# A nanobody against an OmpR/PhoB-type domain

The target was an OmpR/PhoB-type domain-containing protein from Cohnella abietis.

Target sequence: MELPGLTLDFYVHSVNMGSEPIFLSKKEFSLLSYMAQNVNRAVSVDALFQLIWGTESLEDTRTVAVHISNLRKKIEVDPANPERIVTIWGTGYMLVARSALQA

Starting nanobody, numbered sequentially along the chain: QVQLVETGGGSVQAGDSLTLSCAASERLSGFKGIGWYRQVPGKEREPVAALNVKYGIKNYADSVEGRFTISRDNAKNTMYLRMSSLKPEDTAVYYCAADLTEDYPLEFDYWGQGTQVTVSS

This is the structural model for those sequences.
């Protein structure tokens, strides 16, 4: 899958930022992959948690934020001011593709 | 440290419009997220409307979509919730909220004291 400045290969589980390979943990890759399949649409914290940690997990849904933070450190130019993975308050997160968010 | 003060609540009839205001002690452009929540006695607070400040992305609860509009005026340091076509089900205490960080979308750092909105049939 090709996004602006980001290339995902779901078959070999690889991510490239431009031509530079990026190593992601299993959960980080799963988060990015799911958001990329829903690009420019908000994905709820509960949906991300349920999909990646499972419906029977004893972990707190706040663990999603920890993994998003780590993912931002790897793919954002400035993790404190994210441009790829943005927060949608009251809902969850969204992977943004620049041209799809016309004005 | 950050203070948020809601105004504009009151009693209205079903079908009326009402605009809530939230004045902030800090510049709104310094926040990453702003929003409105509401709470009916005996229930948890629920999100109503939110705005990602950097991108201007607005989102609304399904129950208010098309009827409510979140907006802001950076010069007046105030955010707004314009509520139209009000229903008795919209009766609640309304809170404004704000975040300085993008850590977790289900919790805000700062909250106002709340303003009551009552909609009679």
């Amino acid at each position: 899958m090709e996004l602006p400045g980001l290339t995902l290969d779901f078959y070999v589980h690889s991510v490239n930022m431009g031509s530079e390979p990026i190593f992601l943990s299993k959960k980080e890759f799963s988060l990015l992959s799911y958001m990329a399949q829903n690009v420019n649409r908000a994905v709820s914290v509960d949906a991300l948690f349920q999909l990646i940690w499972g419906t029977e997990s004893l972990e707190d849904t706040r663990t999603v934020a920890v993994h998003i933070s780590n993912l931002r450190k790897k793919i954002e130019v400035d993790p404190a001011n994210p441009e790829r993975i943005v927060t949608i308050w009251g809902t969850g997160y969204m992977l943004v593709a620049r041209s799809a968010l016309q004005a | 440290q950050v203070q948020l003060v809601e105004t504009g609540g009151g009693s209205v009839q079903a079908g009326d419009s009402l605009t809530l205001s939230c004045a902030a002690s800090e510049r709104l452009s310094g926040f990453k997220g702003i929003g409105w929540y509401r709470q009916v006695p005996g229930k948890e607070r629920e999100p109503v409307a939110a705005l990602n400040v950097k991108y201007g992305i607005k989102n609304y609860a399904d129950s208010v979509e098309g009827r409510f509009t979140i907006s802001r005026d950076n010069a007046k340091n105030t955010m707004y919730l314009r509520m139209s076509s009000l229903k008795p089900e919209d009766t609640a205490v309304y809170y404004c909220a704000a975040d300085l960080t993008e850590d977790y979308p289900l919790e805000f750092d700062y909250w106002g004291q709340g303003t009551q909105v009552t909609v009679s049939s």

All structures and binding effects here were predicted by computation, and none is an experimental observation.

## CDR2 and CDR3

The first trial made the binder replacements A50S and L106R, and predicted affinity was about unchanged. In CDR2, S50 stayed against the target's W89 and added a hydrogen bond to its backbone. In CDR3, R106 formed a salt bridge with the target's D46 and still touched V45, but gave up the leucine's contacts with G90 and T91. Gains and losses may have cancelled, and the starting design remained the running best.

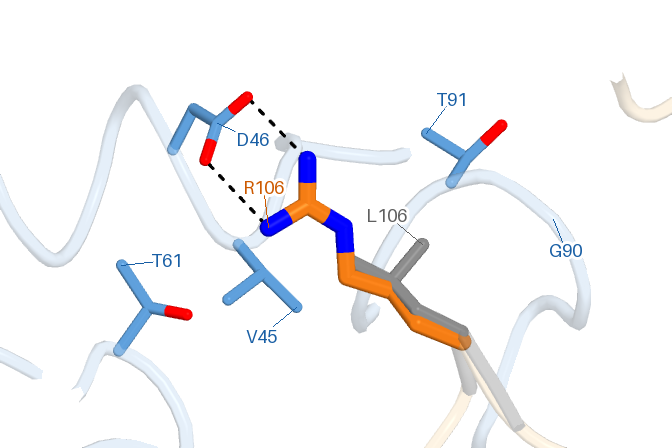
L106R near the target's V45, D46 and T61, with the old side chain gray, the new one orange and target residues blue. The close-ups each come from a single predicted structure, whose polar contacts are dashed; a bond that most other predictions lack is treated as absent in the text.

Next came I57V with F108L, which gave a poorer predicted binder. I57 in CDR2 had rested on the target's I88, and F108 in CDR3 on W89. Both replacements were smaller and plausibly covered less of this hydrophobic surface, but the complex could not be placed reliably enough to tell.

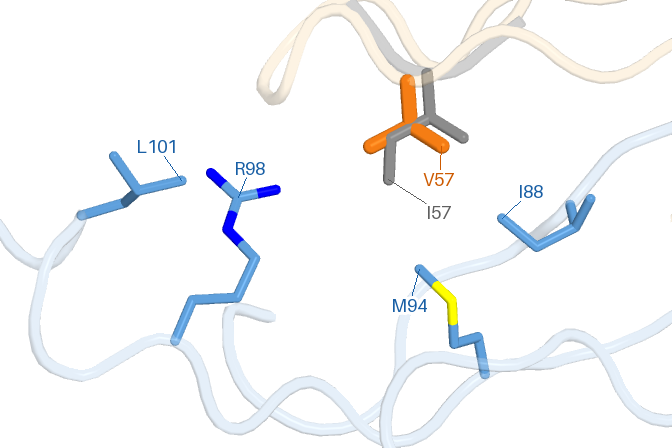
I57V beside the target's I88, M94 and L101.

N59V with P105S was predicted to bind worse. The binder's N59 had hydrogen-bonded to the target's T91 and W89 backbone, which a valine side chain cannot do. P105 had nestled among the target's V45, T87, G92 and Y93, its backbone bonded to that of G90. No dependable structure emerged, so either loss could have been responsible.

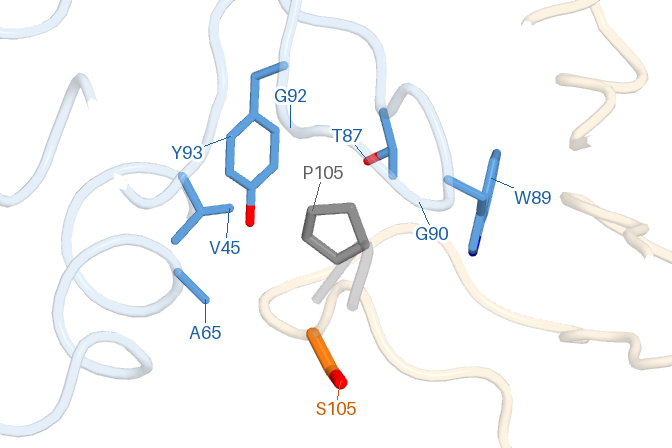
P105S laid onto the earlier design's pose, among the target's V45, T87, G90 and Y93.

The CDR3 pair Y104Q and L106F was predicted to be harmless. Tyrosine had lain against the target's V45, R62 and A65 and hydrogen-bonded to T61, whereas glutamine only grazed the surface. F106 kept the leucine's partners. Apparently the tyrosine was dispensable in this combination, but the running best stayed as it was.

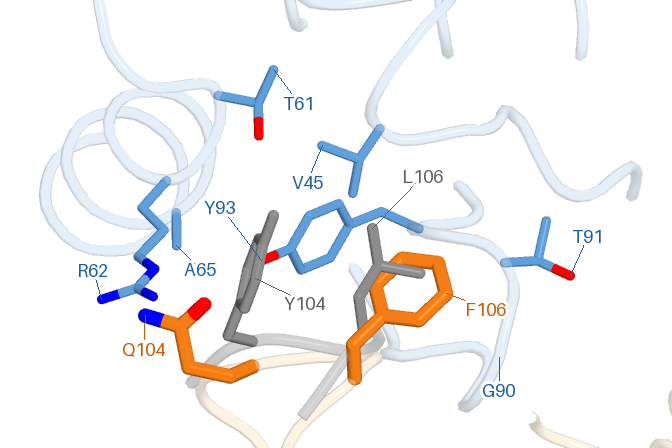
Y104Q and L106F facing the target's V45, T61, R62 and T91.

## The surroundings of the target's W89

For K32N with I57V, predicted affinity was far lower. The CDR1 lysine had lain along the target's W89 and reached N81 and the backbone of A80 with hydrogen bonds. Asparagine may be too short to do both, although the variant's position was too uncertain to check. I57V had now appeared in two poorer designs, never alone.

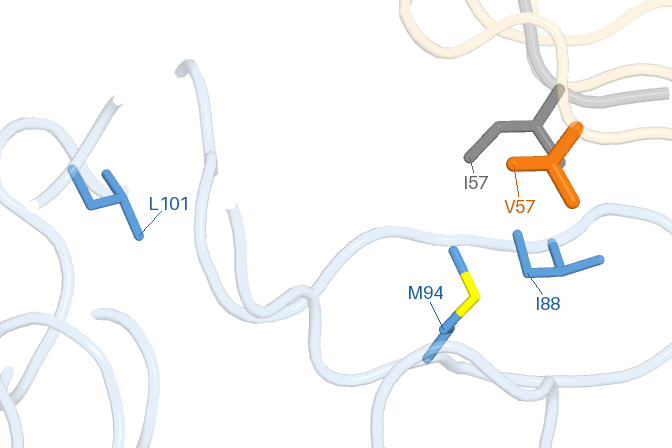
I57V with the target's I88, M94 and L101.

G33F together with Y55F produced a far poorer predicted binder, with no trustworthy structure. G33 in CDR1 had only brushed the target's W89, and a ring there might crowd the site. Y55 in CDR2 had rested on the target's V86 and hydrogen-bonded to the backbone of P82 and E83, and phenylalanine lacks its hydroxyl.

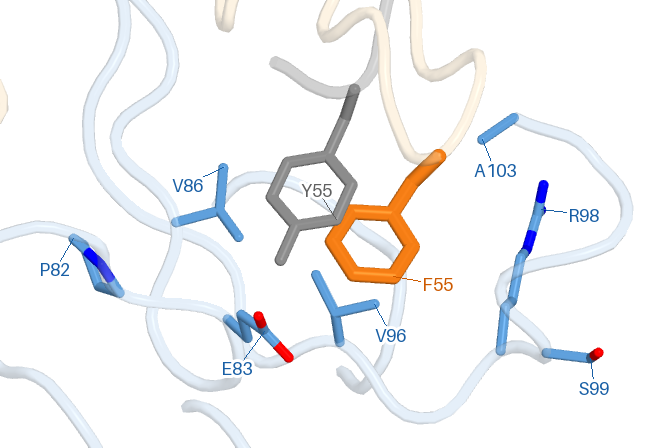
Y55F near the target's P82, E83 and V86.

Combining D99L and P105F in CDR3 was predicted to be very harmful. D99 had both touched the target's W89 and hydrogen-bonded to it. Leucine offers no side-chain acceptor, and phenylalanine is much bulkier than the closely surrounded proline. Without a reliable model, both explanations remained inferences.

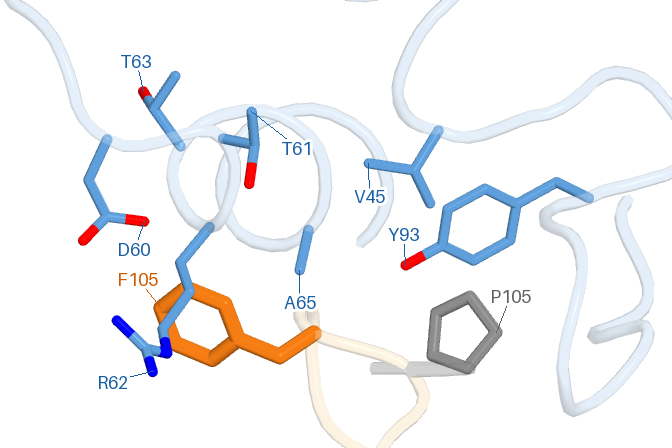
P105F laid onto the earlier design's pose, near the target's V45, R62, A65 and Y93.

With L51F and L106M, predicted affinity hardly moved. Position 51 in CDR2 scarcely met the target's W89 before or after, and methionine reproduced the leucine's contacts with the target's V45, G90 and T91. Position 106 thus seemed to accept several sizeable side chains. Neither replacement was carried forward.

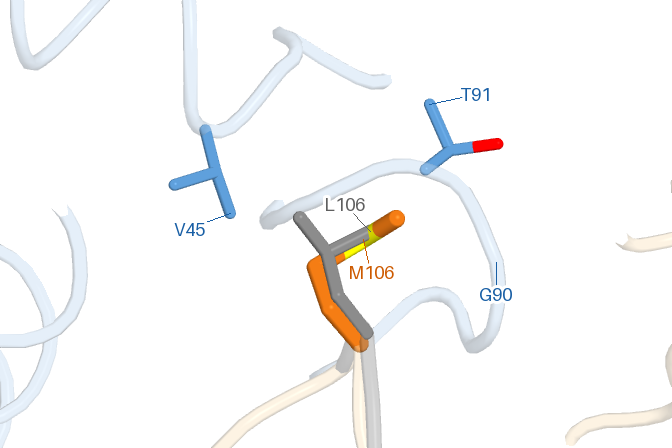
L106M against the target's V45, G90 and T91.

## CDR3 and its neighboring loops

N52H with E102T made a better predicted binder, which became the running best. H52 in CDR2 stayed on the target's W89 but lost the asparagine's hydrogen bond to the T87 backbone. E102 had formed a salt bridge with the target's R72 and touched P82, T87 and W89, whereas T102 made no lasting contact.

The neighboring binder residue D103 took over the salt bridge and hydrogen-bonded to T87, while I57 reached the target's M94 and K32 lost its hydrogen bonds. Perhaps the loop sat more comfortably with D103 facing R72, but neither replacement could be credited separately.

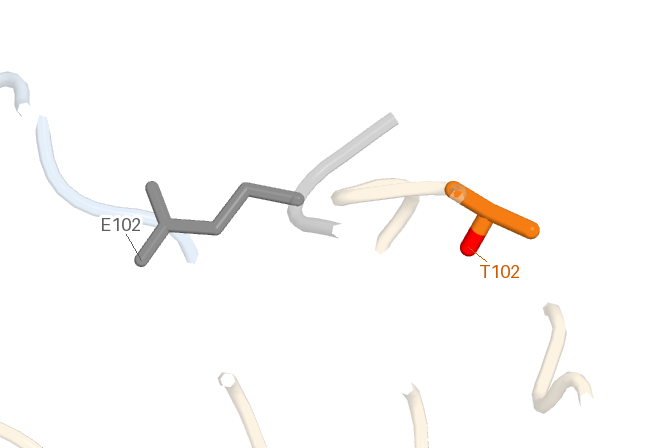
E102T, with the old binder laid onto the new pose and no target residue close enough to be drawn.

On this new background, G33K with L106T was predicted to bind far worse. No convincing complex was obtained. Position 33 had again received a large side chain near the target's W89, consistent with a shortage of room. The shorter threonine might also have lost the leucine's remaining contact, with the target's V45.

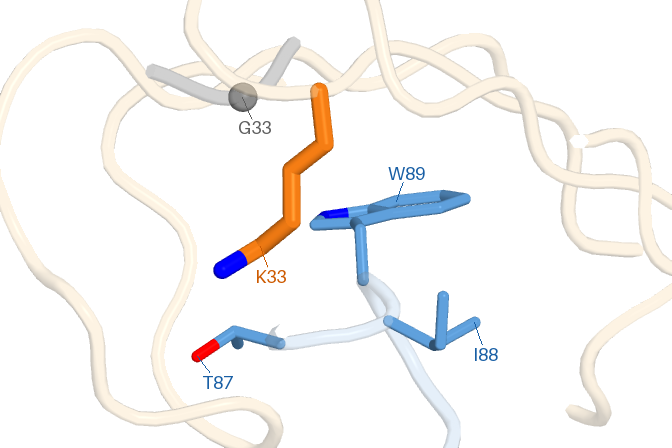
G33K beside the target's T87, I88 and W89.

Predicted affinity was also much lower for K32S with D103S. S32 still touched the target's W89, as the lysine had. S103, however, lost the salt bridge to the target's R72 and the hydrogen bonds to T87, bonding instead to Y93 through its backbone. Removing the negative charge opposite R72 was the likelier cause, though it was not tested alone.

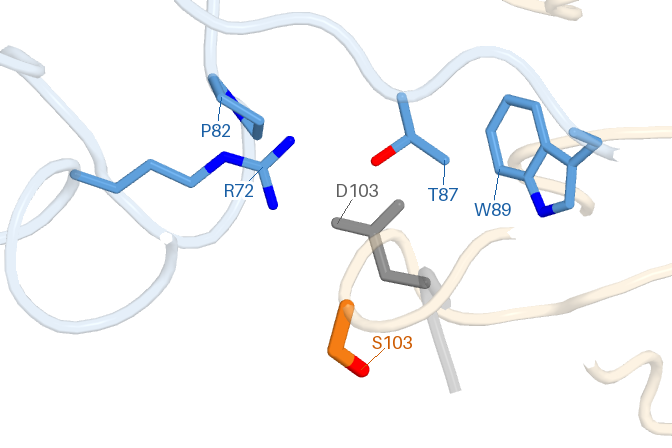
D103S near the target's R72, P82, T87 and W89.

The trial of Y104R and P105W yielded a much poorer predicted binder. W105 kept the backbone bond to the target's G90 and spread onto R62, A65 and T91. Meanwhile, the binder's L106 left V45 and its E107 lost a salt bridge to R62. The large ring may have displaced its neighbors, and R104 brought positive charge near the target's R62. A broader footprint at one position was not enough.

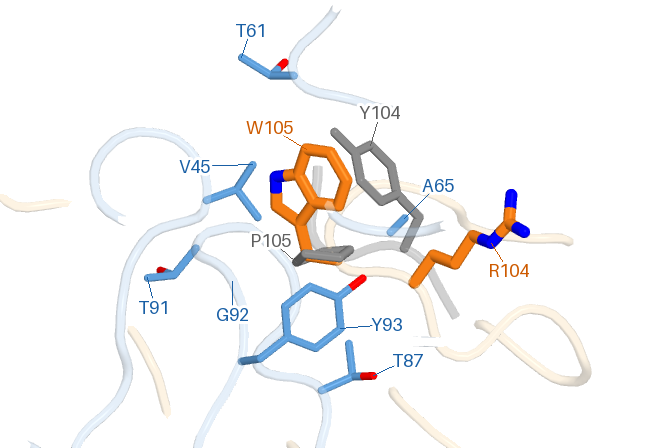
P105W and Y104R among the target's V45, A65, T91 and Y93.

Y104L with P105D was predicted to be strongly harmful, and its placement was unresolved. Leucine kept position 104 hydrophobic, but aspartate put a charge where the proline had fitted against the target's V45 and Y93. Burying that charge, or losing the proline's restraint on the loop, could have been costly.

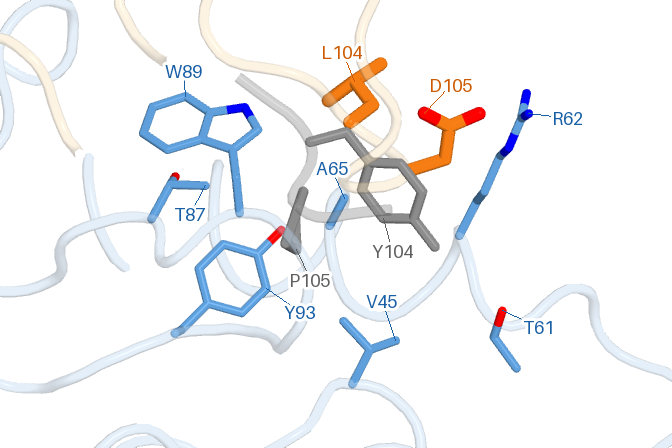
P105D and Y104L laid onto the earlier design's pose, near the target's V45, R62, A65 and Y93.

N59L and D99S together were predicted to bind much worse. L59 still touched the target's I88 and T91, and S99 still touched W89, but the hydrogen bonds to T91 and W89 were gone. This suggested that at least one of these binder positions needed its polar partnership as well as close contact.

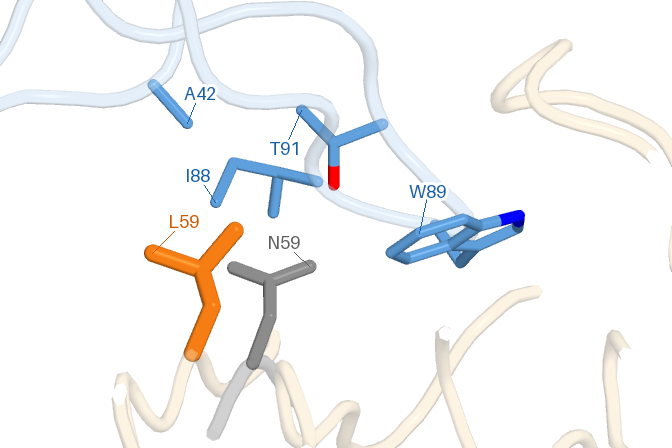
N59L beside the target's I88, W89 and T91.

For P105Q with E107G, predicted affinity was again far lower. Glycine removed the acid that had paired with the target's R62, and glutamine put a flexible polar chain in the proline's snug site. Both could have loosened CDR3, but the modelled complex was too doubtful to show it.

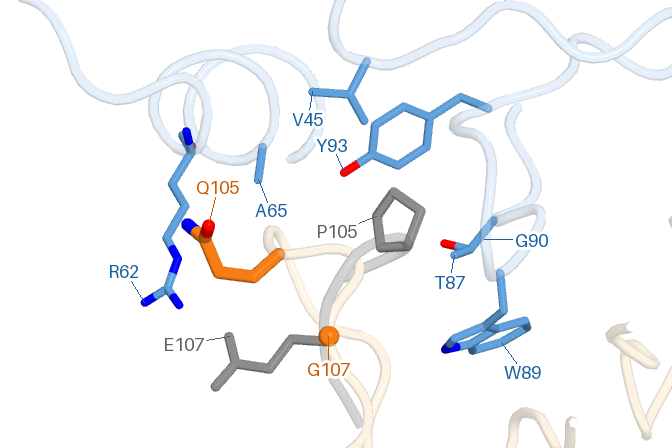
P105Q and E107G laid onto the earlier design's pose, near the target's V45, R62, G90 and Y93.

D103I with F108I was a far poorer predicted binder, likewise lacking a credible structure. Isoleucine at 103 could not pair with the target's R72, and at 108 it replaced an aromatic ring that had lain against W89. The contributions could not be separated.

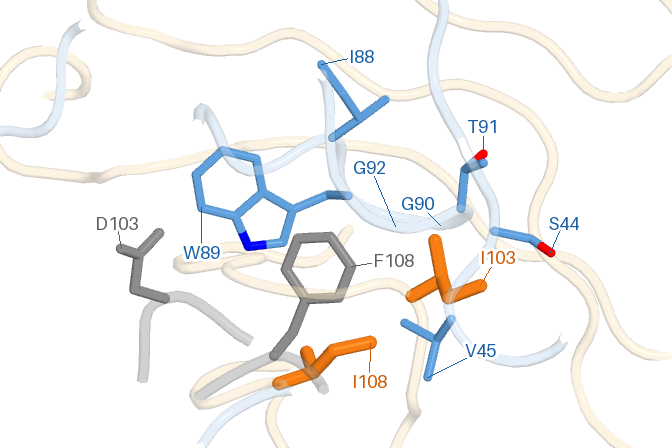
D103I and F108I laid onto the earlier design's pose, with the target's V45, I88 and W89.

Y104I with L106R was predicted to be helpful, and this design became the running best. I104 touched only the target's A65, giving up R62. R106 kept V45, formed a salt bridge with D46 and hydrogen-bonded to T61. The binder's D103 added contacts with P82 and R72, while E107 lost its salt bridge.

The same arginine had brought no predicted gain in the first trial, despite pairing with D46. Its value therefore seemed to depend on its surroundings, perhaps on the smaller side chain at 104 leaving T61 accessible.

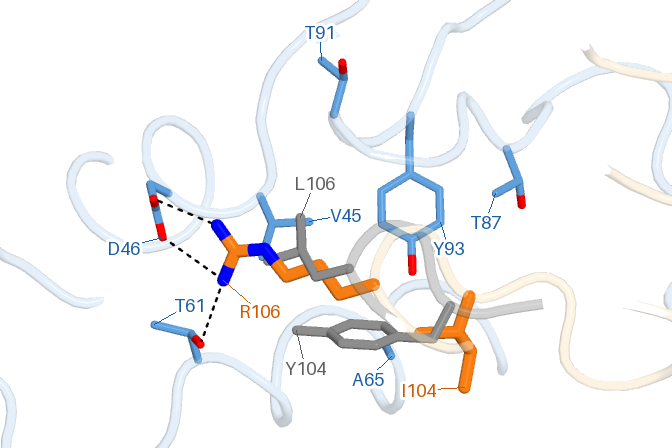
Y104I and L106R facing the target's V45, D46, T61 and A65.

D103F with R106V was predicted to bind worse than that design. F103 preserved the backbone hydrogen bonds to the target's R72 and T87 and lay against P82, T87 and W89, but it could not form the salt bridge. V106 made no persistent contact. Added hydrophobic contact apparently did not make up for the lost charge pairs.

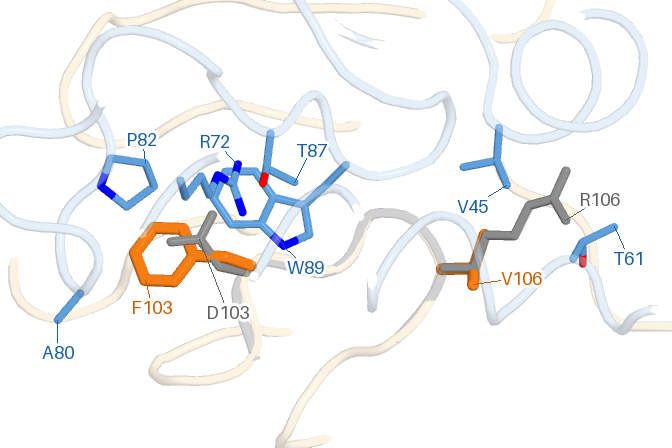
D103F and R106V near the target's V45, T61, R72 and P82.

I104D with R106L also gave lower predicted affinity. D104 scarcely reached the target and formed no salt bridge with the nearby R62. L106 kept the target's V45 but lost D46 and T61, while the binder's D103 and P105 each shed some contact. The loop may have been less well seated as a whole.

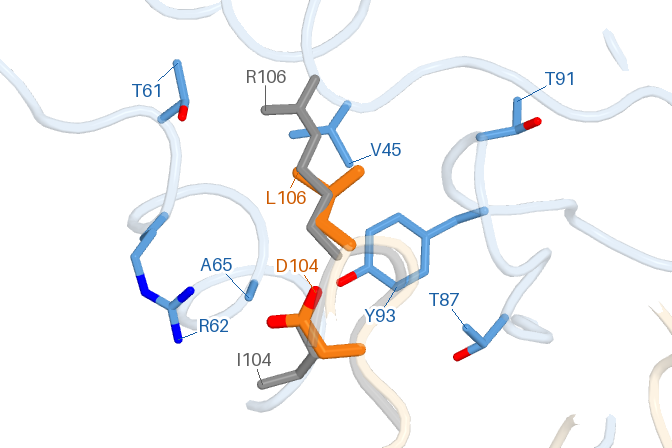
I104D and R106L near the target's V45, T61, R62 and A65.

## The whole interface

The overall best design carried N52H, E102T, Y104I and L106R. It was a far better predicted binder than the start, although confidence in its interface was only moderate.

Final sequence: QVQLVETGGGSVQAGDSLTLSCAASERLSGFKGIGWYRQVPGKEREPVAALHVKYGIKNYADSVEGRFTISRDNAKNTMYLRMSSLKPEDTAVYYCAADLTTDIPREFDYWGQGTQVTVSS

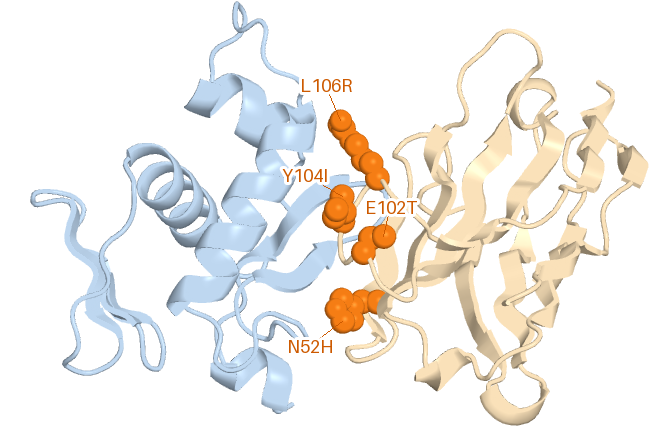
The final complex, with the target pale blue, the binder pale orange and side chains that differ from the start as orange spheres.

The predictions favored a binder that surrounded the target's W89, using K32, A50, H52, D99 and F108. Beside these, hydrophobic I57 covered the target's I88, aromatic Y55 covered V86 and L101, and the amide of N59 hydrogen-bonded to T91 and the W89 backbone. In CDR3, they favored an acid at 103 for the target's R72, a compact proline at 105 between V45 and Y93, and arginine at 106 for D46 and T61, accompanied by isoleucine at 104. Binder positions 102 and 107 did not need to keep their salt bridges.

The predictions disfavored designs that replaced P105, enlarged G33, shortened K32, I57 or F108, or removed the polar groups of Y55, N59, D99 or D103. Since every trial combined two replacements, these cautions are firmest where different pairings agreed, above all at P105.